User: How can a small binder grip a site that mixes exposed strand backbone, greasy isoleucines and charged side chains? The target is a CheW-like domain-containing protein from Ignavibacteriota, and the binder has 75 residues.

Target sequence: MLENENEIKNAQGLIIYEISKRKFCTDIAKINNILKMKYVELPETYNKSLVSKIIVDDYLYHLINISKLLILNQESLSEKTRLLLYDADGLKFYFLVDQIHHIVIHDTYYKDTEEILEPQLKSKYIKGTINFENSEVIILDLEKIGNEFIPKKPSSNSFHNQNSFPK

Starting binder: MEINVNIKKLNKVKKLLKEVKKYMKKNGESSELFEELFKDFFIEYYLGIDPKDVPKYMEKELSKIAKLLIQLLSD

Co-folded model of the target and the binder:
Amino acid sequence: MLENENEIKNAQGLIIYEISKRKFCTDIAKINNILKMKYVELPETYNKSLVSKIIVDDYLYHLINISKLLILNQESLSEKTRLLLYDADGLKFYFLVDQIHHIVIHDTYYKDTEEILEPQLKSKYIKGTINFENSEVIILDLEKIGNEFIPKKPSSNSFHNQNSFPK
Amino acid sequence: MEINVNIKKLNKVKKLLKEVKKYMKKNGESSELFEELFKDFFIEYYLGIDPKDVPKYMEKELSKIAKLLIQLLSD
Repeated sequence: MLENENEIKNAQGLIIYEISKRKFCTDIAKINNILKMKYVELPETYNKSLVSKIIVDDYLYHLINISKLLILNQESLSEKTRLLLYDADGLKFYFLVDQIHHIVIHDTYYKDTEEILEPQLKSKYIKGTINFENSEVIILDLEKIGNEFIPKKPSSNSFHNQNSFPK
Repeated sequence: MEINVNIKKLNKVKKLLKEVKKYMKKNGESSELFEELFKDFFIEYYLGIDPKDVPKYMEKELSKIAKLLIQLLSD
């Protein structure tokens, strides 16, 4: 029984957030910024494309629409809406979350994606789930998402960063 | 060690953030100390742990949590 579940000795920091009324998580080491929507302008193309662009602090970043990617209903913007910067694995892009629920250090317990109860979440962009406070939290594979949709650059740029541009 | 910061219950942490900012302004402390002071105050007053007793394997994660909380809670 325990052999099918990873025994995690290393406590991992996770940010738990909501998109389209489902809870997802990401390693906090991979998130480098959290922004309130009042400090940015969401591009008009956001609802039309999987990838759009957003200006943050005079730099241009890619913005990925996760709810559209996972074929989920998009929620209206609210005061709880946040932008998260994925900044890891040679990738740098923002994505929108409807709210942030927890920042934790937690022993992870993985379930296979075949065990996910909601069929539309059996996606190649989902690594599995964890159980947190008696609810299923979905592990989003932001590295795979970024690699598929954001051009990756091997070096920092005196030219351009891979997912941002100076003014 | 397991840590759970519930974002709906951050009023105490938000007040702590304000008090650290007031302390630094009153005492002329550099902004470079802000993250470290906030981290220590969070560990001591929210988590109830003496900052000196934090296990070494937790130091990186707690520093990251403090930074993200500052970003989340700042107006």

Expert: It has to satisfy backbone hydrogen bonds while covering nonpolar surface. The starting binder pairs its first strand with the target's strand from His101 to Ile105, and lays its third helix across the target's Ile28, Ile34, Ile103 and Ile105. All structures here are modelled, and every verdict on binding is a prediction from those models, not a measurement.

User: What about tyrosine in place of the binder's Gln71? This third-helix glutamine touches the target's Asn33 and hydrogen-bonds to the backbone of Ile34.

Expert: Predicted stability is about the same, so the starting design remains the running best. Tyrosine rests against both residues without the hydrogen bond, perhaps trading it evenly for packing.

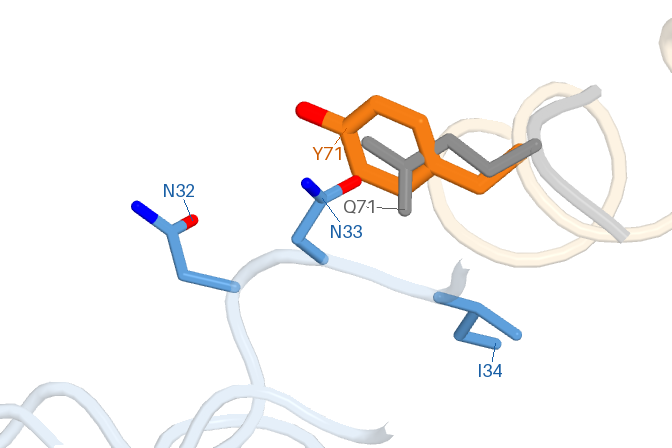
Tyrosine in place of Gln71 beside Asn32, Asn33 and Ile34, with the old side chain gray, the new one orange and target residues blue. The close-ups each come from a single predicted structure, whose polar contacts are dashed; only those that persist from model to model count as bonds in the text.

User: And tyrosine in place of Leu68, which sits on the same helix against the target's Ile28 and Ile34?

Expert: That is predicted to destabilize the complex greatly, and it is dropped. No reliable bound arrangement emerges. A rigid ring with a polar tip probably fits poorly between those isoleucines.

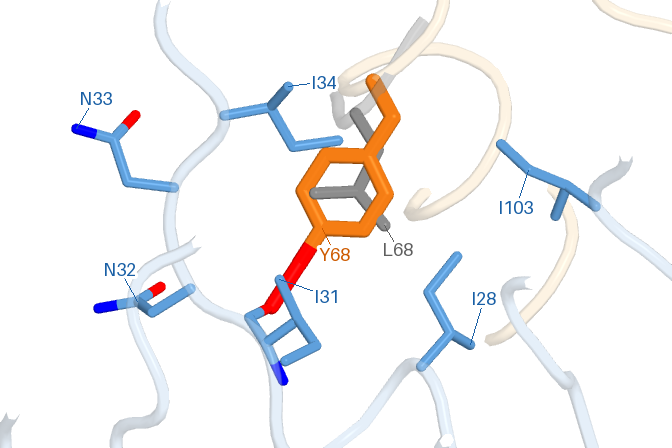
Tyrosine in place of Leu68, with the target's Ile28, Ile34 and Ile103.

User: Suppose the binder takes isoleucine in place of Glu2 and asparagine in place of Gln71. Glu2 is in the opening loop, near the target's similarly charged Asp107, and Gln71 meets Asn33 and Ile34.

Expert: The pair leaves predicted stability essentially unchanged and is not kept. Ile2 forms a backbone hydrogen bond with the target's Ile105, and Asn71 bonds to Asn33. The binder's Met1 gains contact with the target's Val104, His106 and Phe132, while its Ser74 loses a backbone bond to Lys36. Gains and losses may cancel.

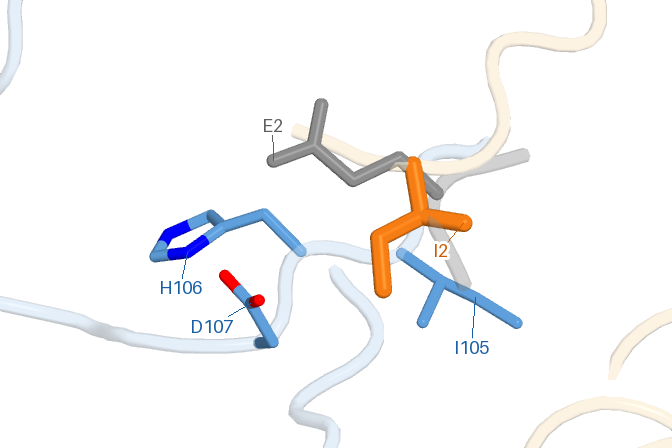
Isoleucine in place of Glu2, with the target's Ile105, His106 and Asp107.

User: What of methionine in place of Asn4, with leucine in place of Gln71? Asn4, on the binder's strand, hydrogen-bonds to the target's His102 and Glu133 and touches Val104.

Expert: No real shift in stability is predicted, so the start stands. Met4 lies against the target's Val104 and Phe132, and Leu71 against Asn33, both without the old hydrogen bonds. Elsewhere, the binder's Glu2 reaches the target's His106 and its Tyr57 bonds to Asp107, which may compensate.

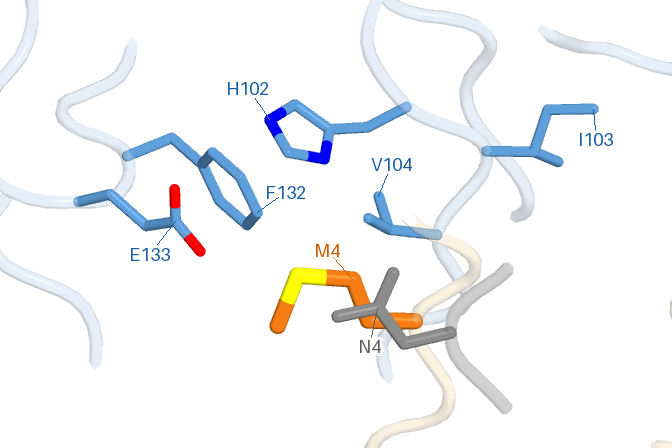
Methionine in place of Asn4, with the target's His102, Val104, Phe132 and Glu133.

User: How does glutamate in place of Val5 fare? This strand residue pairs its backbone with the target's Ile103.

Expert: It is predicted to destabilize the complex severely and is discarded. The binder has no dependable placement. Valine favors strands, so glutamate may weaken the pairing while bringing a charge beside nonpolar surface.

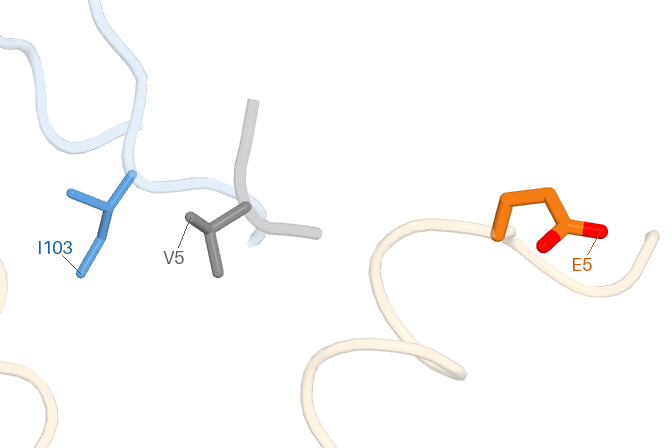
Glutamate in place of Val5, overlaid on the earlier design's pose near the target's Ile103.

User: And phenylalanine in place of Leu69, which touches the target's Ile103 from the third helix?

Expert: A large destabilization is predicted, with no trustworthy docked structure, so leucine stays. Both side chains are hydrophobic, which suggests that the ring's size or shape is the trouble.

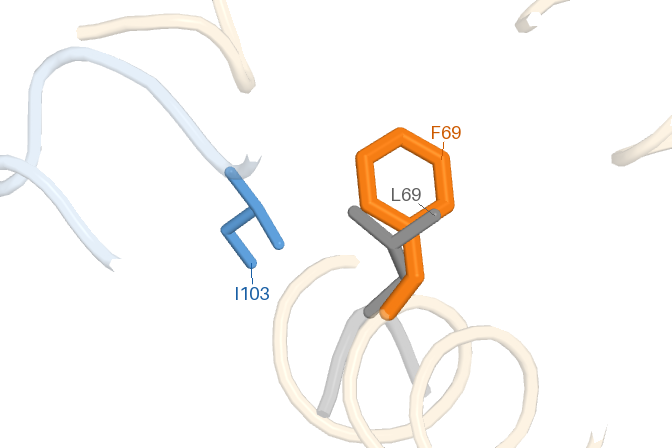
Phenylalanine in place of Leu69, overlaid on the earlier design's pose near the target's Ile103.

User: What about proline in place of Glu61? The glutamate, also in the third helix, touches the target's Ile105 and lies near Asp27.

Expert: This is predicted to stabilize the complex, and it becomes the running best. Proline keeps the Ile105 contact, although the binder's Ile65 loses touch with the target's Ile28. Proline often disrupts helices, but removing a negative charge near Asp27 plausibly outweighs any such cost.

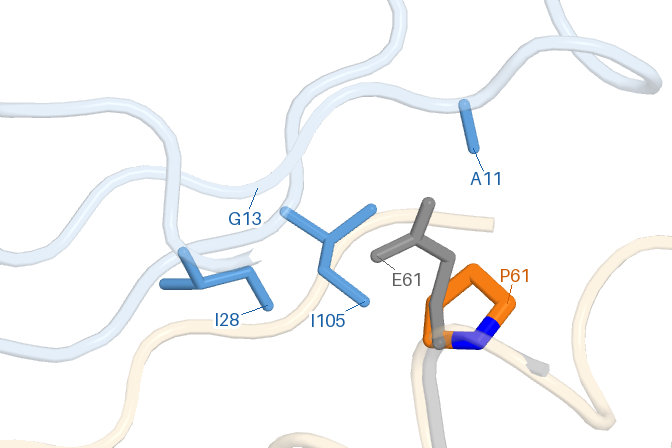
Proline in place of Glu61, with the target's Ala11, Gly13, Ile28 and Ile105.

User: On that design, what does tyrosine in place of Lys64 do? This helix lysine lies along the target's Ile28 and Ala29 and hydrogen-bonds to the backbone of Ile31.

Expert: The change is predicted to destabilize the complex sharply and is left behind. The model cannot place the binder with confidence. Lysine offers a flexible nonpolar stem ending in a hydrogen-bond donor, and a stiff ring probably cannot follow the same path.

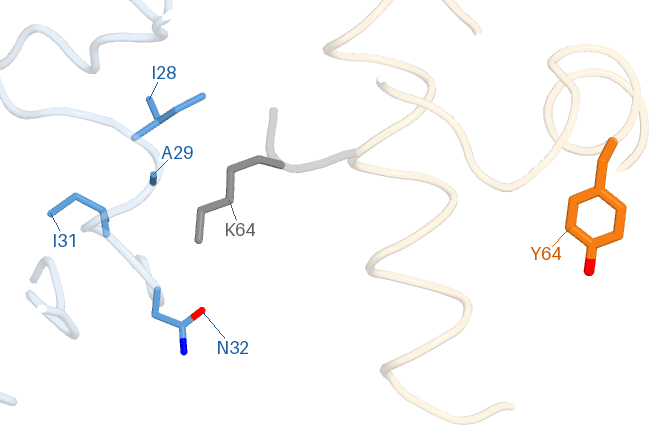
Tyrosine in place of Lys64, overlaid on the earlier design's pose with the target's Ile28, Ala29, Ile31 and Asn32.

User: And tyrosine in place of Asn4, the strand residue that bonds to the target's His102 and Glu133 and touches Val104?

Expert: It is predicted to destabilize the complex, so asparagine stays. Tyrosine keeps those bonds and spreads over His102, Val104, Phe132 and Glu133. The contacts alone do not explain the loss.

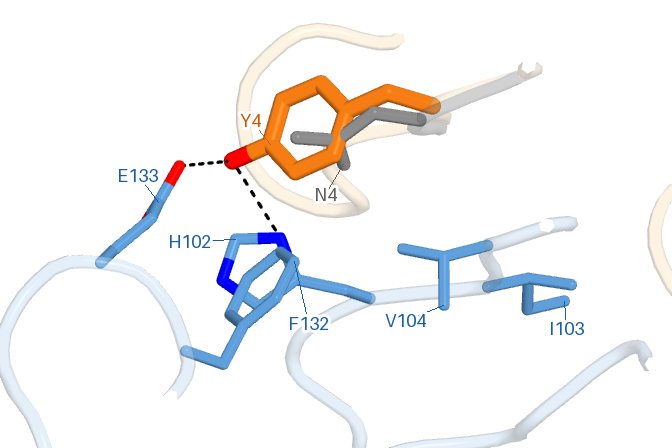
Tyrosine in place of Asn4, with the target's His102, Val104, Phe132 and Glu133.

User: With Pro61 present, what happens with tyrosine in place of Gln71, which still meets the target's Asn33 and the Ile34 backbone?

Expert: Predicted stability holds about level, and the running best is unchanged. Tyrosine touches Asn33 and bonds to the target's Asn32 backbone instead. The binder's Ile7 and Leu68 gain contact with the target's Ile103, while its Leu72 loses Arg82. Position 71 seems to have several comparable ways of meeting this polar stretch.

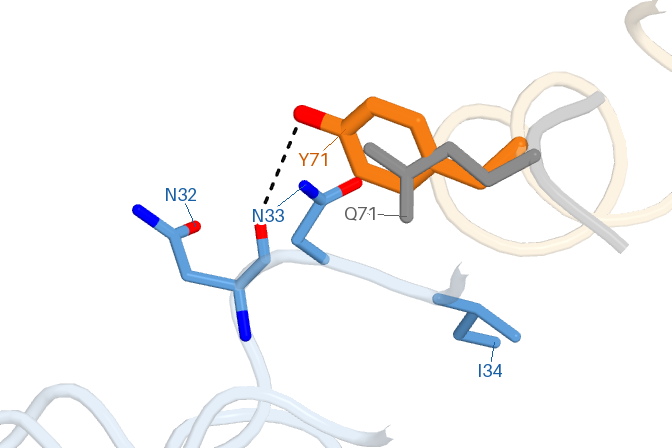
Tyrosine in place of Gln71, with the target's Asn32, Asn33 and Ile34.

User: What about methionine in place of Asn4 by itself, where asparagine meets the target's His102, Val104 and Glu133?

Expert: Here the complex is predicted to be destabilized, and the change is dropped. Methionine touches His102, Val104 and Phe132 without the hydrogen bonds. The binder's Ile7 gains the target's Ile103, and its Leu72 loses Ile34. Since tyrosine keeps the bonds and also does worse, asparagine's compactness may matter. The earlier neutral result with methionine involves a second change and a different background.

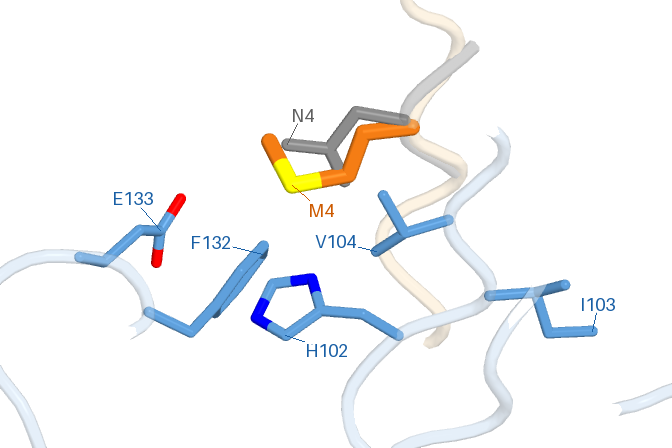
Methionine in place of Asn4, with the target's His102, Val104, Phe132 and Glu133.

User: And leucine in place of Asn6, which rests against the target's His102 from the binder's strand?

Expert: That is predicted to destabilize the complex greatly, so it is not adopted. No credible bound structure results. A wholly nonpolar side chain may suit the histidine's surroundings poorly, though the original contact offers little evidence.

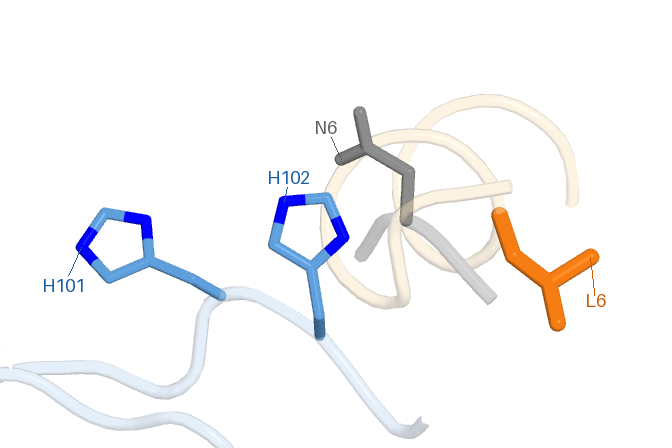
Leucine in place of Asn6, overlaid on the earlier design's pose with the target's His101 and His102.

User: Consider valine in place of Ile3 together with tyrosine in place of Met58. Ile3, in the strand, pairs its backbone with the target's Ile105 and touches it. Met58 meets Ile105 from the third helix.

Expert: Together they are predicted to stabilize the complex, and both enter the running best. Val3 preserves the old contacts, while Tyr58 spans the target's Ala11 and Ile105. The binder's Pro61 also gains Ala11, its Leu62 reaches Ile105, and its Ile65 regains Ile28. The helix appears to seat more closely, but neither change can be credited alone.

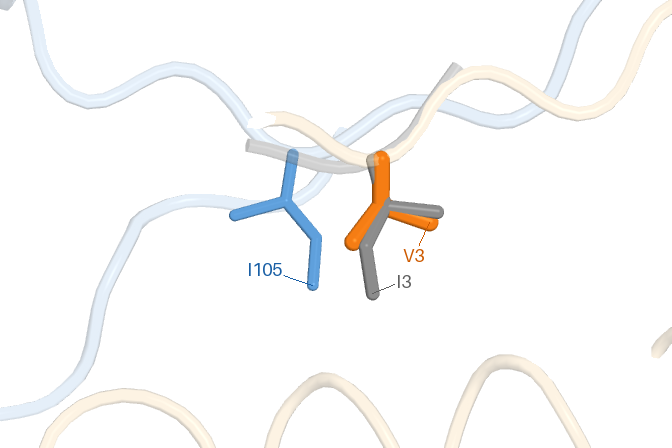
Valine in place of Ile3, with the target's Ile105.

User: What about isoleucine in place of Leu72? In the running best, this leucine near the helix's end only grazes the target's Ile34, Lys36, Arg82 and Ile100.

Expert: The swap is predicted to stabilize the complex and is carried forward. Isoleucine settles against Ile34 and Ile100, and the binder's Leu68 gains the target's Ile103. The two side chains are isomers, so branching nearer the backbone probably fits this hydrophobic patch better.

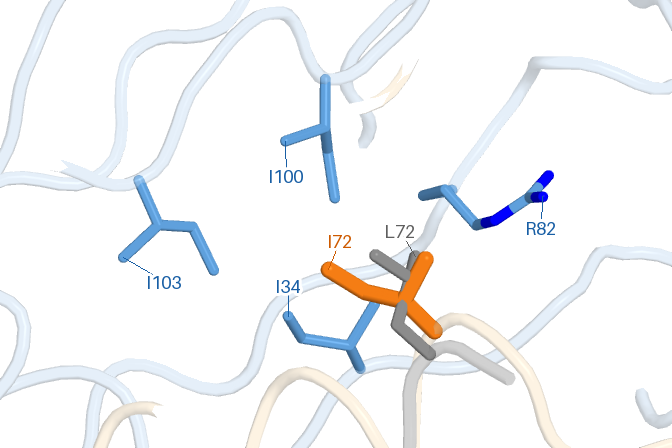
Isoleucine in place of Leu72, with the target's Ile34, Arg82, Ile100 and Ile103.

User: And methionine in place of Ile65, which contacts the target's Ile28, Ile103 and Ile105 from the same helix?

Expert: Stabilization is predicted, making this the running best. Methionine keeps Ile103 and Ile105 but gives up Ile28. The binder's Asn4 gains the target's Phe132, and its Tyr57 bonds to Asp107 while losing a backbone bond to Ala11. Its Ile7 and Lys60 lose the target's His102 and Asn10, respectively, and its Lys14 nears the similarly charged Lys36. A flexible side chain may let the helix settle better, but these mixed contacts leave the cause uncertain.

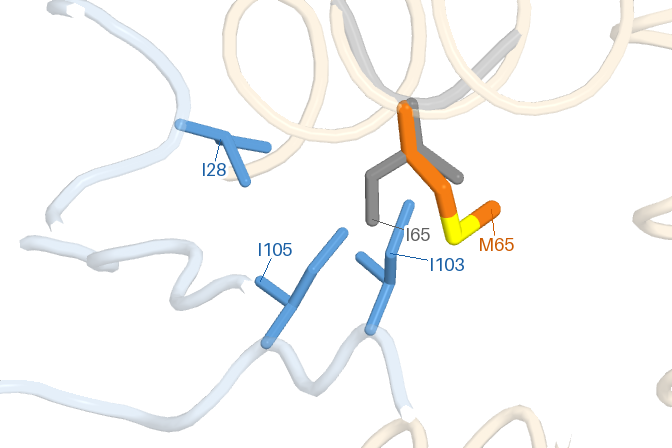
Methionine in place of Ile65, with the target's Ile28, Ile103 and Ile105.

User: What of leucine in place of Lys12, with tyrosine in place of Gln71? Lys12, in the binder's first helix, has no consistent target contact, and Gln71 bonds to the target's Ile34 backbone.

Expert: The pair is predicted to destabilize the complex severely and is set aside. The binder's position becomes too uncertain to read contacts from. Tyr71 is neutral in earlier backgrounds, which casts suspicion on Leu12, perhaps through the binder's own fold, but that change is never tested alone.

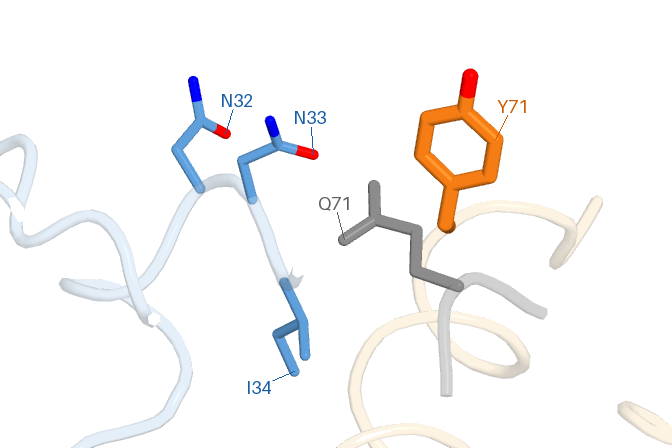
Tyrosine in place of Gln71, overlaid on the earlier design's pose with the target's Asn32, Asn33 and Ile34.

User: And phenylalanine in place of Glu2, with tyrosine in place of Asn6? Glu2 now just brushes the target's Ile105, and Asn6 rests on His102.

Expert: Predicted stability is much the same, so neither is kept. Phe2 lies against the target's Val104 and His106. Tyr6 touches His102 and Glu133 and hydrogen-bonds to the latter, while the binder's Asn4 loses Phe132. Tyrosine's hydroxyl may supply polarity that leucine lacks at position 6, although Phe2 could be masking a cost.

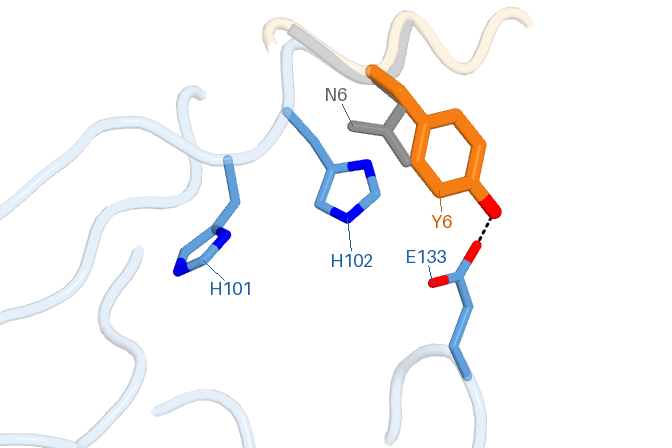
Tyrosine in place of Asn6, with the target's His101, His102 and Glu133.

User: Which design is best overall, and what does this target want?

Expert: The best carries Val3, Tyr58, Pro61, Met65 and Ile72. Relative to the start, these changes are predicted to stabilize the complex greatly, and the interface is modelled with confidence.

Final binder: MEVNVNIKKLNKVKKLLKEVKKYMKKNGESSELFEELFKDFFIEYYLGIDPKDVPKYYEKPLSKMAKLLIQILSD

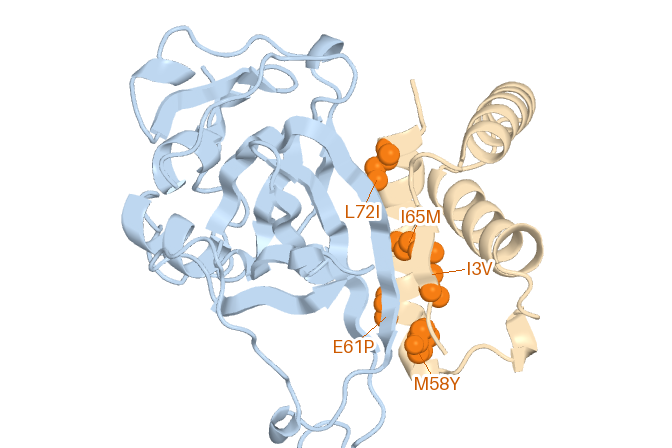
The whole final complex, with the target pale blue, the binder pale orange and side chains that differ from the start as orange spheres.

The predictions favor a binder strand whose Val3, Val5 and Ile7 pair with the backbone of the target's Ile105, Ile103 and His101. Between them, they favor compact, polar asparagine at position 4, facing the target's His102 and Glu133, and probably a side chain with a polar group at 6.

On the helix, they favor well-fitted aliphatic side chains over the target's isoleucines: methionine at 65, leucine at 68 and 69, and isoleucine at 72. Proline suits 61, and lysine at 64 reaches the target's backbone. Tyrosine at 58, introduced alongside Val3, covers the target's Ala11 and Ile105 and bonds to Asp107 in the final model.

Binder positions 2 and 71 look tolerant, though extra contacts there bring no predicted gain. The predictions argue against aromatic rings at 64, 68 and 69, glutamate at 5 or 61, tyrosine or methionine at 4, and leucine at 6 and possibly 12.